Researcher: The target is a DUF2322 family protein from Gammaproteobacteria: MAQNNFGAGFAQLSDCSHLSQLSLHNFTTNSTHIVPNTPGKQASCKIFYAISRNPEQHITALEARQGLILFGDYVTEERAHANTHPNIRVLLNIIKNNEVWTVTPS

The starting antibody Fv, numbered sequentially along each chain, is: VH: QVQLQESGPGLVAPSQSLSITCTVSGFSLTERIVNWVRQPPGKGLEWLGMILRNGNTDYNSALKSRLSISKDNSKSQVFLKMNSLHTDDTARYYCARDSIEGMSYWGQGTTLTVSS VL: DIVLTQSPASLSASVGETVTITCRASGNIYGFLAWYQQKQGKSPQLLVYYANILADGVPSRFSGSGSGTQYSLKINSLQPEDFGSYYCQHYEELPETFGGGTKLEIK

Computed backbone of the complex, before any changes:
């Protein structure tokens, strides 16, 4: 099953069917990344929503690591072939560049 | 339960080719990534390469010209082929399931001896 | 390719002692490091991933730490079953590489 590629905790994530997208804002560079809640992107939406549920709605390196754990084997695919999974690349860059992002659900 | 099991020829002459099969159960090769790792007698672990869900591969830089990894998803088998064998290729060969959480599942390994 | 240098290459210790094994990377690996234990004649077993997260079923006397290029595995209160070889491995980029190993022997 496709969900077997995800990591521990993915199956317990809250549903985000009430959302149309997540807006991710890089606090450091003032740039934006959109995670749409469309077919093929629902897993990314669930993961980013889950890891940003903290008082500041931030994703730092700590939350990004949790996101990578949830993405499971898809992370290895992105490492093998860059930009196969752009949402995973965002998390990898947060870790490598020590970035801070905020998440605005809509 | 997840299992991996290697099988190979045991003994091969120098300059010949190696083919080792990893048979997996408890997961689908369409959903998981498999690594190959070897260990010469008395020495450390050496990563050989991996095969991704879609069949794409990546290899150890020093061995790349001699290695080929492929799979048959319907038979749950991953294949390691190595050409132009040297006595230095004598090792125990393992397959292991990859994940971002490391390689938690390994086969028992199969020993290859390259000797004339 | 990122090279991992383990030290020491070998180590003798007694049951009940605490030991530390180090792994230095030739470039920043951002915590994408795993530790494996291999008992003689057996397949490697995962101990730690992401530098400091214990794999399922691993006793709490094991701990990983480090960041950047410097990482450590600590084994508190050694038990008889802890003797064997230990390997670090990075997965920051491909190719993945292993450290040269540390052999931990009973004194």
């Amino acid at each position: 099953m496709a969900q077997n590629n995800f990591g521990a905790g993915f199956a317990q994530l809250s549903d985000c069917s009430h959302l149309s997208q997540l807006s991710l804002h890089n606090f450091t560079t003032n740039s934006t990344h959109i995670v749409p809640n469309t077919p093929g992107k629902q897993a990314s939406c669930k993961i980013f929503y889950a890891i940003s549920r903290n008082p500041e709605q931030h994703i730092t390196a700590l939350e990004a690591r949790q996101g990578l754990i949830l993405f499971g084997d898809y992370v290895t695919e992105e490492r093998a072939h860059a930009n196969t999974h752009p949402n995973i690349r965002v998390l990898l860059n947060i870790i490598k560049n020590n970035e801070v992002w905020t998440v605005t659900p809509s | 339960q997840v299992q991996l099991q290697e099988s190979g020829p045991g003994l091969v002459a120098p300059s010949q080719s190696l083919s080792i099969t990893c048979t997996v159960s408890g997961f689908s090769l369409t959903e998981r990534i498999v690594n190959w790792v070897r260990q010469p007698p008395g020495k450390g672990l050496e990563w050989l390469g991996m095969i991704l869900r879609n069949g794409n591969t990546d290899y150890n830089s020093a061995l790349k010209s001699r290695l080929s990894i492929s799979k048959d998803n319907s038979k749950s088998q991953v294949f390691l082929k190595m050409n132009s064998l040297h006595t230095d290729d004598t090792a125990r060969y393992y397959c292991a399931r990859d994940s971002i959480e490391g390689m938690s599942y390994w086969g028992q390994g199969t020993t290859l001896t390259v000797s004339s | 390719d990122i090279v991992l240098t383990q030290s020491p290459a070998s180590l003798s210790a007694s049951v009940g002692e605490t030991v530390t094994i180090t792994c230095r990377a030739s470039g920043n690996i951002y915590g994408f490091l795993a530790w494996y234990q291999q008992k003689q004649g057996k397949s490697p077993q995962l101990l730690v991933y992401y530098a400091n997260i214990l794999a399922d079923g691993v006793p709490s006397r094991f701990s990983g730490s480090g960041s950047g290029t410097q990482y450590s595995l600590k084994i508190n209160s050694l038990q008889p079953e802890d003797f064997g070889s230990y390997y670090c491995q990075h997965y920051e980029e491909l190719p993945e590489t292993f450290g040269g190993g540390t052999k931990l022997e009973i004194k």

Modeller: All structures and binding changes here are computed predictions, not experimental observations.

Researcher: In the heavy chain (HC), CDR-H3 residue D98 hydrogen-bonds to target T76. Does HC D98L make binding tighter, looser or the same?

Modeller: Tighter, by prediction, so this becomes the running best. Leucine packs against T76, and light-chain (LC) I53 gains contact with target I69. Replacing the aspartate probably avoids burying a negative charge near target D73.

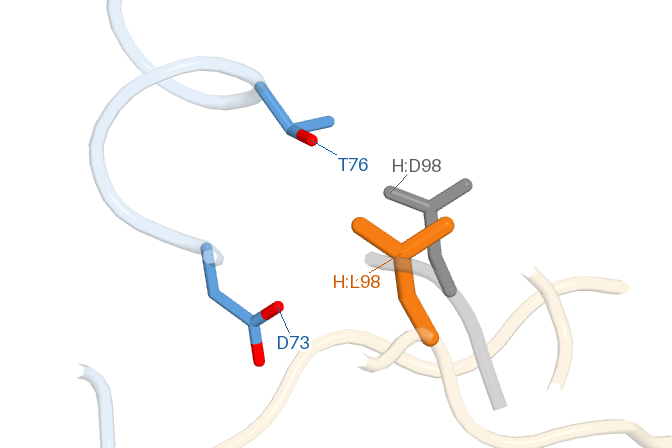
HC D98L beside target D73 and T76, with the old side chain gray, the new one orange and target residues blue. Each close-up shows one of several predicted models, with close polar atoms joined by dashes; the text counts only contacts that most of the models share.

Researcher: HC E101 contacts target V75 and forms a salt bridge with R79. Does HC E101P reduce binding?

Modeller: No, predicted binding holds, and the running best stays. Proline rests against target G72 instead. New contacts elsewhere may offset the lost bridge.

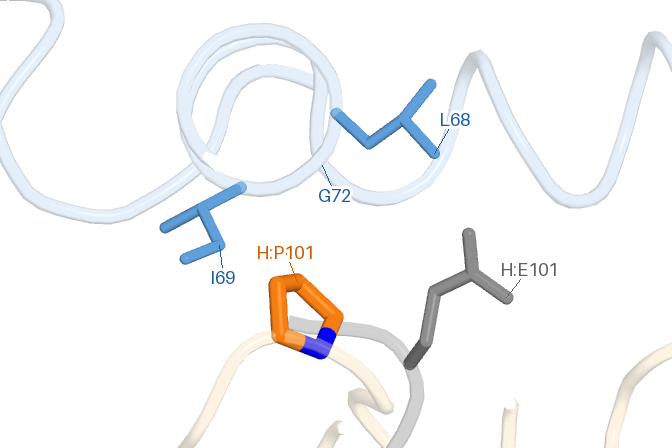
HC E101P near target L68, I69 and G72, with the old binder overlaid on the new pose.

Researcher: HC S99 grazes target D73. What does HC S99T do to the strength of the complex?

Modeller: Nothing notable in the model, so it is left out. Threonine makes no lasting target contact, suggesting that its extra methyl has little to grip.

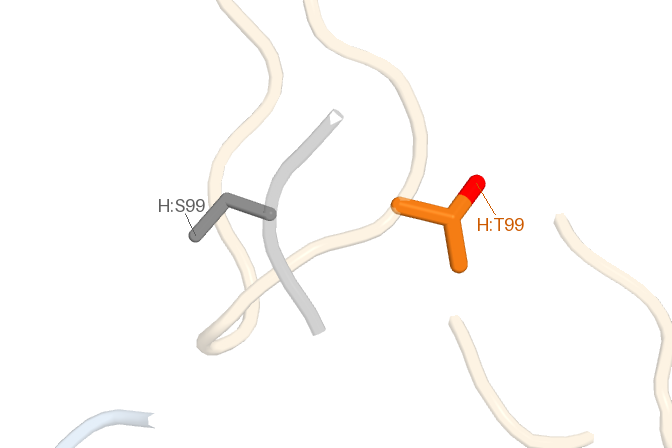
HC S99T, with the old binder overlaid on the new pose and no target residue near enough to draw.

Researcher: LC Y30, in CDR-L1, lies against target K96. If we make LC Y30P, do we lose affinity?

Modeller: Yes, predicted affinity falls, and we keep tyrosine. Proline touches target I95 instead, and LC E92 trades its salt bridge with K96 for one with R79. The aromatic ring probably supports the lysine's long side chain.

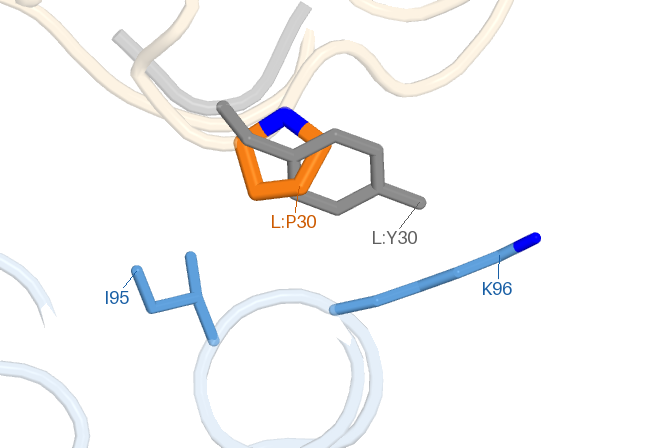
LC Y30P beside target I95 and K96.

Researcher: LC I53, in CDR-L2, contacts target I69. Characterise the outcome of LC I53K.

Modeller: Binding is predicted to be unchanged, and isoleucine stays. Lysine still touches I69, perhaps using its hydrocarbon stem in place of the branched side chain.

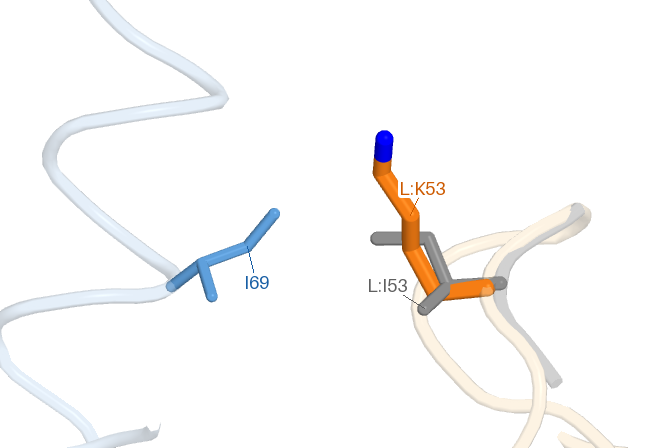
LC I53K beside target I69.

Researcher: HC L52, in CDR-H2, only brushes target A80 and H81. Is HC L52W worth making?

Modeller: Probably not, as binding is predicted to fall sharply. Tryptophan reaches target T76, E77 and A80, but HC M50 loses T76, and HC E31 and R32 lose contacts with target N5 and N4. The bulky ring may displace its neighbours.

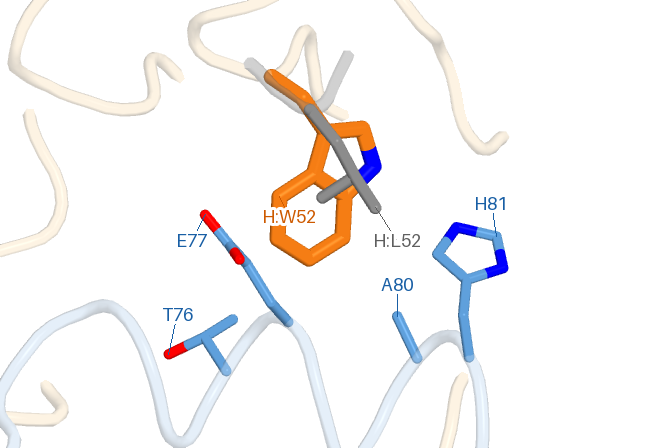
HC L52W among target T76, E77, A80 and H81.

Researcher: HC R53 lies against target Y74 and pairs with the charge of E77. What is the verdict on HC R53N?

Modeller: The same predicted binding, so arginine remains. Asparagine hydrogen-bonds to E77, suggesting that a neutral polar partner can stand in for the charged one.

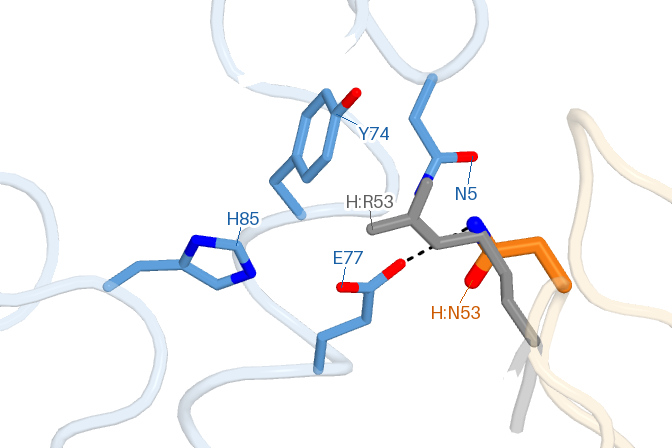
HC R53N near target N5, Y74, E77 and H85.

Researcher: LC N52 makes marginal contact with target R65. Does LC N52E reduce binding?

Modeller: No, computed binding holds, and the running best is unchanged. Glutamate forms a salt bridge with R65, while HC R32 loses its bridge to target D73. These may cancel.

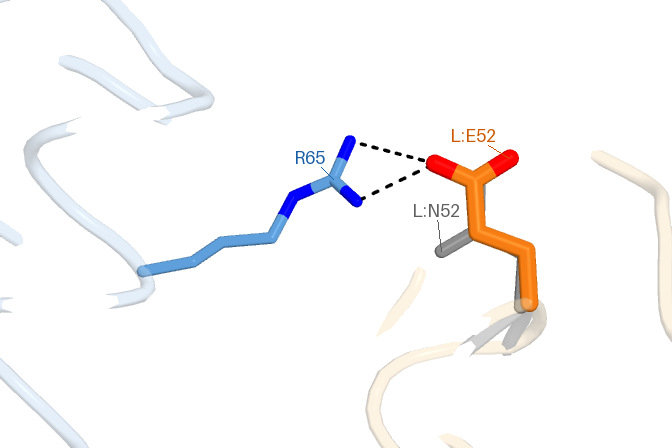
LC N52E beside target R65, with the old binder overlaid on the new pose.

Researcher: Back to LC Y30, which rests on target K96. How does LC Y30T affect the complex?

Modeller: It weakens it greatly in the model and is dropped. Threonine touches target I95, while LC F32 loses I95 and LC Y50 loses target L68. Like proline, it seems too short to replace the ring against K96.

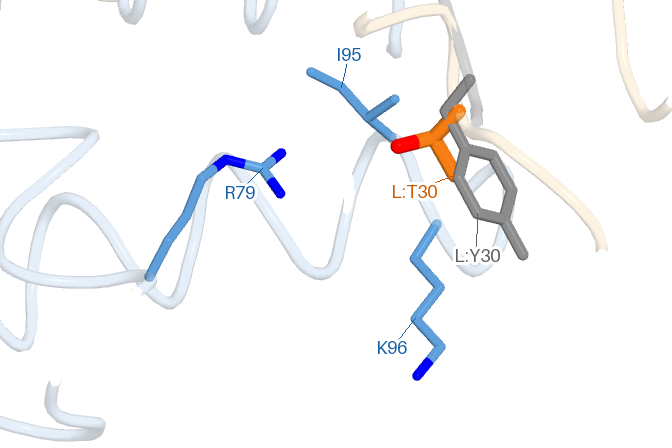
LC Y30T near target R79, I95 and K96.

Researcher: LC E96, in CDR-L3, has no persistent target contact. Would LC E96Y cost affinity?

Modeller: No, a gain is predicted, and it joins HC D98L in the running best. Tyrosine only grazes target T76 and R79, while LC Y50 adds packing against target R65. These contacts explain little, though removing a charge with no target partner may help.

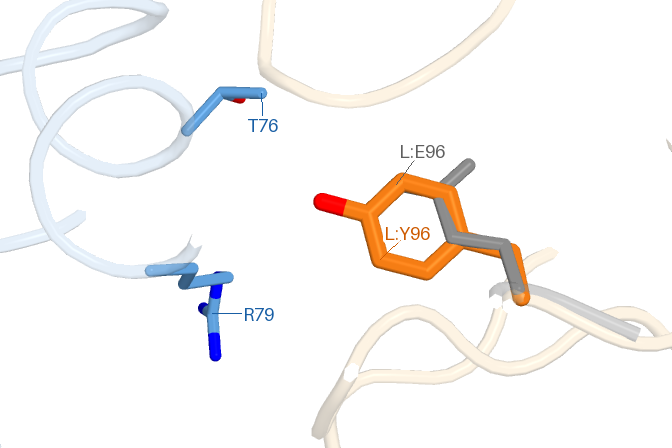
LC E96Y near target T76 and R79.

Researcher: The main chain of LC Y91 hydrogen-bonds to target R79. Characterise the outcome of LC Y91E.

Modeller: Predicted binding is severely impaired, so tyrosine stays. The hydrogen bond survives, but HC M50 loses target T76 and HC L98 loses target D73. The ring may brace the surrounding loops in a way glutamate cannot.

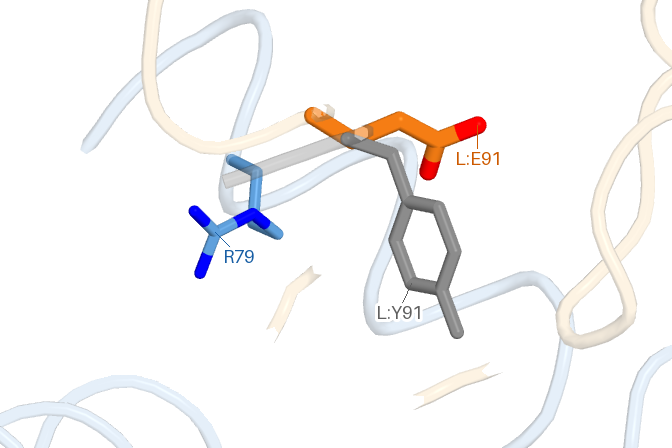
LC Y91E beside target R79.

Researcher: HC E31, in CDR-H1, lightly touches target N4 and N5. Is HC E31D worthwhile?

Modeller: Not for binding, where no change is expected. Aspartate packs against N4 and hydrogen-bonds to it, but this likely exposed contact may be little better than one with water.

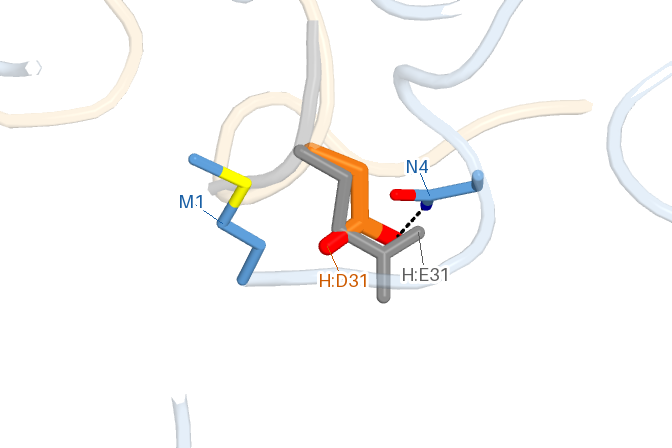
HC E31D near target M1 and N4.

Researcher: LC F32 nestles against target L68, R79, L92 and I95. Is the LC F32Y variant tighter, looser or the same?

Modeller: The same, by prediction, and phenylalanine stays. Tyrosine keeps these contacts except target L92, and the bridge from LC E92 to target K96 disappears. The shared ring probably does most of the work.

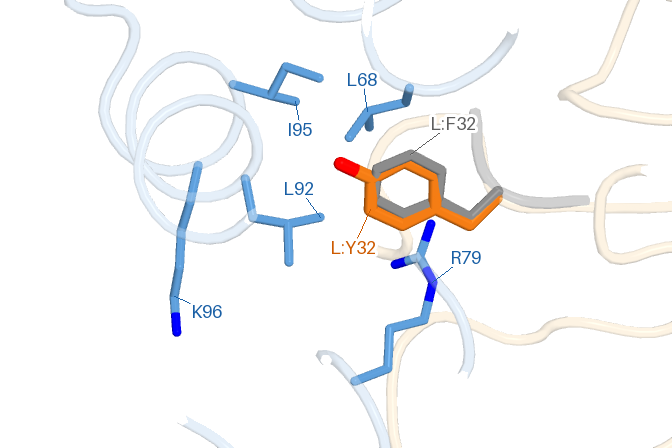
LC F32Y among target L68, R79, L92, I95 and K96.

Researcher: LC E92 forms a salt bridge with target K96, and its backbone hydrogen-bonds to R79. Does LC E92F reduce binding?

Modeller: Yes, a steep drop is predicted, so glutamate remains. Phenylalanine keeps the backbone bond but cannot pair with K96. Earlier, LC F32Y lost that bridge harmlessly, so a bulky nonpolar group between charged residues may be part of the cost.

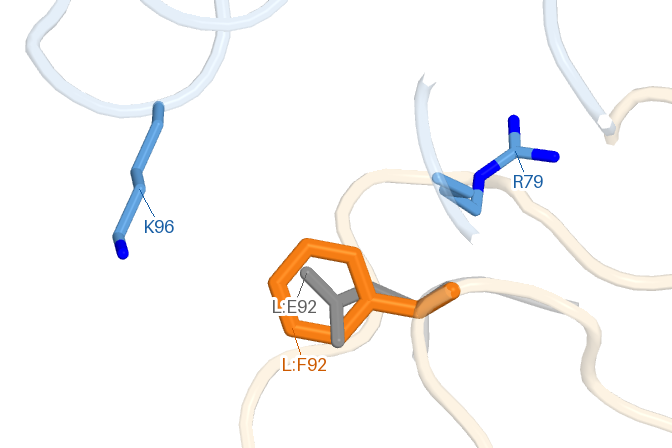
LC E92F beside target R79 and K96.

Researcher: LC Y50 lies against target R65, L68 and I69, with a main-chain hydrogen bond to R65. What does LC Y50F do to the complex?

Modeller: It weakens it substantially in the model and is discarded. The ring keeps its packing, but the hydrogen bond goes, and HC L98 loses target D73 and T76. Removing the hydroxyl may shift the fit, though the contacts do not show how.

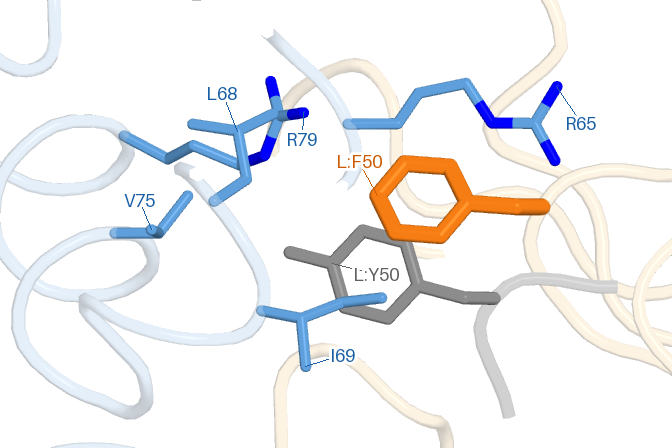
LC Y50F near target R65, L68, I69, V75 and R79.

Researcher: HC N56, in CDR-H2, touches target H81. Do we lose affinity with HC N56S?

Modeller: No, predicted affinity is kept, and the running best stands. Serine also touches H81, so either small polar residue seems adequate.

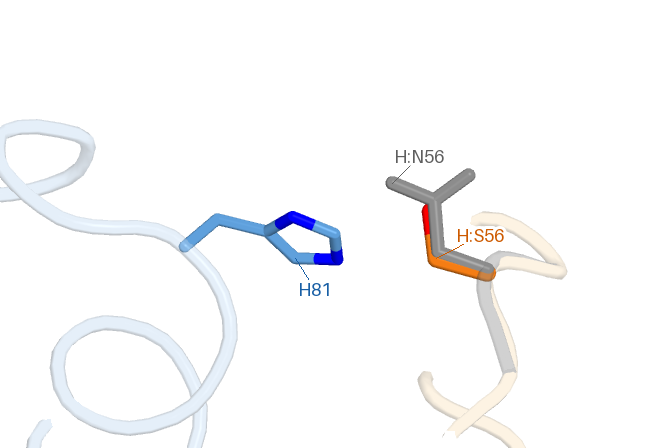
HC N56S beside target H81.

Researcher: LC I53 still rests on target I69. Characterise the outcome of LC I53L.

Modeller: Computed binding is unchanged, so it is not adopted. Leucine keeps the I69 contact, as lysine did, suggesting that some hydrocarbon there is enough.

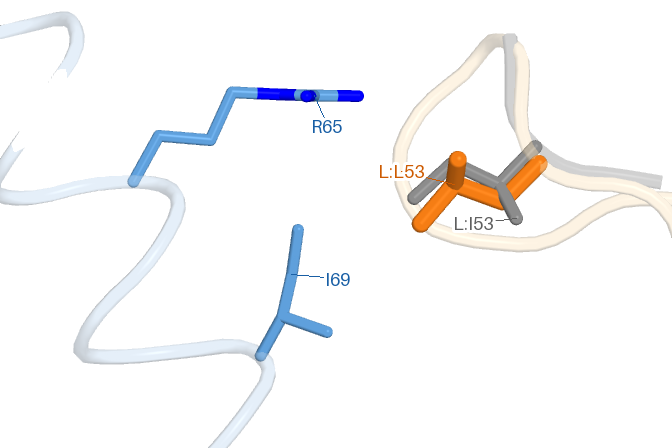
LC I53L near target R65 and I69.

Researcher: Which design is best overall?

Modeller: The one carrying HC D98L + LC E96Y, predicted to bind far better than the start, with a confidently modelled interface: VH: QVQLQESGPGLVAPSQSLSITCTVSGFSLTERIVNWVRQPPGKGLEWLGMILRNGNTDYNSALKSRLSISKDNSKSQVFLKMNSLHTDDTARYYCARLSIEGMSYWGQGTTLTVSS VL: DIVLTQSPASLSASVGETVTITCRASGNIYGFLAWYQQKQGKSPQLLVYYANILADGVPSRFSGSGSGTQYSLKINSLQPEDFGSYYCQHYEELPYTFGGGTKLEIK

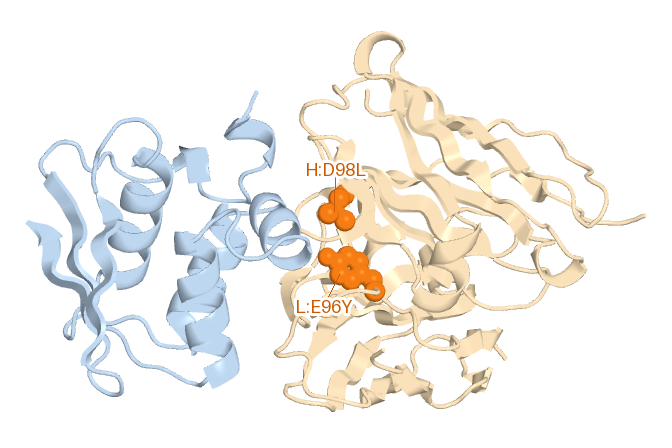
The final complex, with the target pale blue, the binder pale orange and the mutated side chains as orange spheres.

Researcher: What does this target want from a binder?

Modeller: The predictions favor covering a mostly helical surface, centred on target D73, T76 and R79 and flanked by L68, I69 and I95. They prefer leucine at HC 98 and tyrosine at LC 96 to the original acids. They also favor tyrosines at LC 30, 50 and 91, an aromatic ring at LC 32, and glutamate at LC 92 facing target K96.

HC 31, 53, 56, 99 and 101 and LC 52 and 53 tolerate the substitutions tried, without a predicted gain. The changes to avoid are tryptophan at HC 52, short side chains at LC 30, an acid at LC 91, and phenylalanine at LC 50 or 92.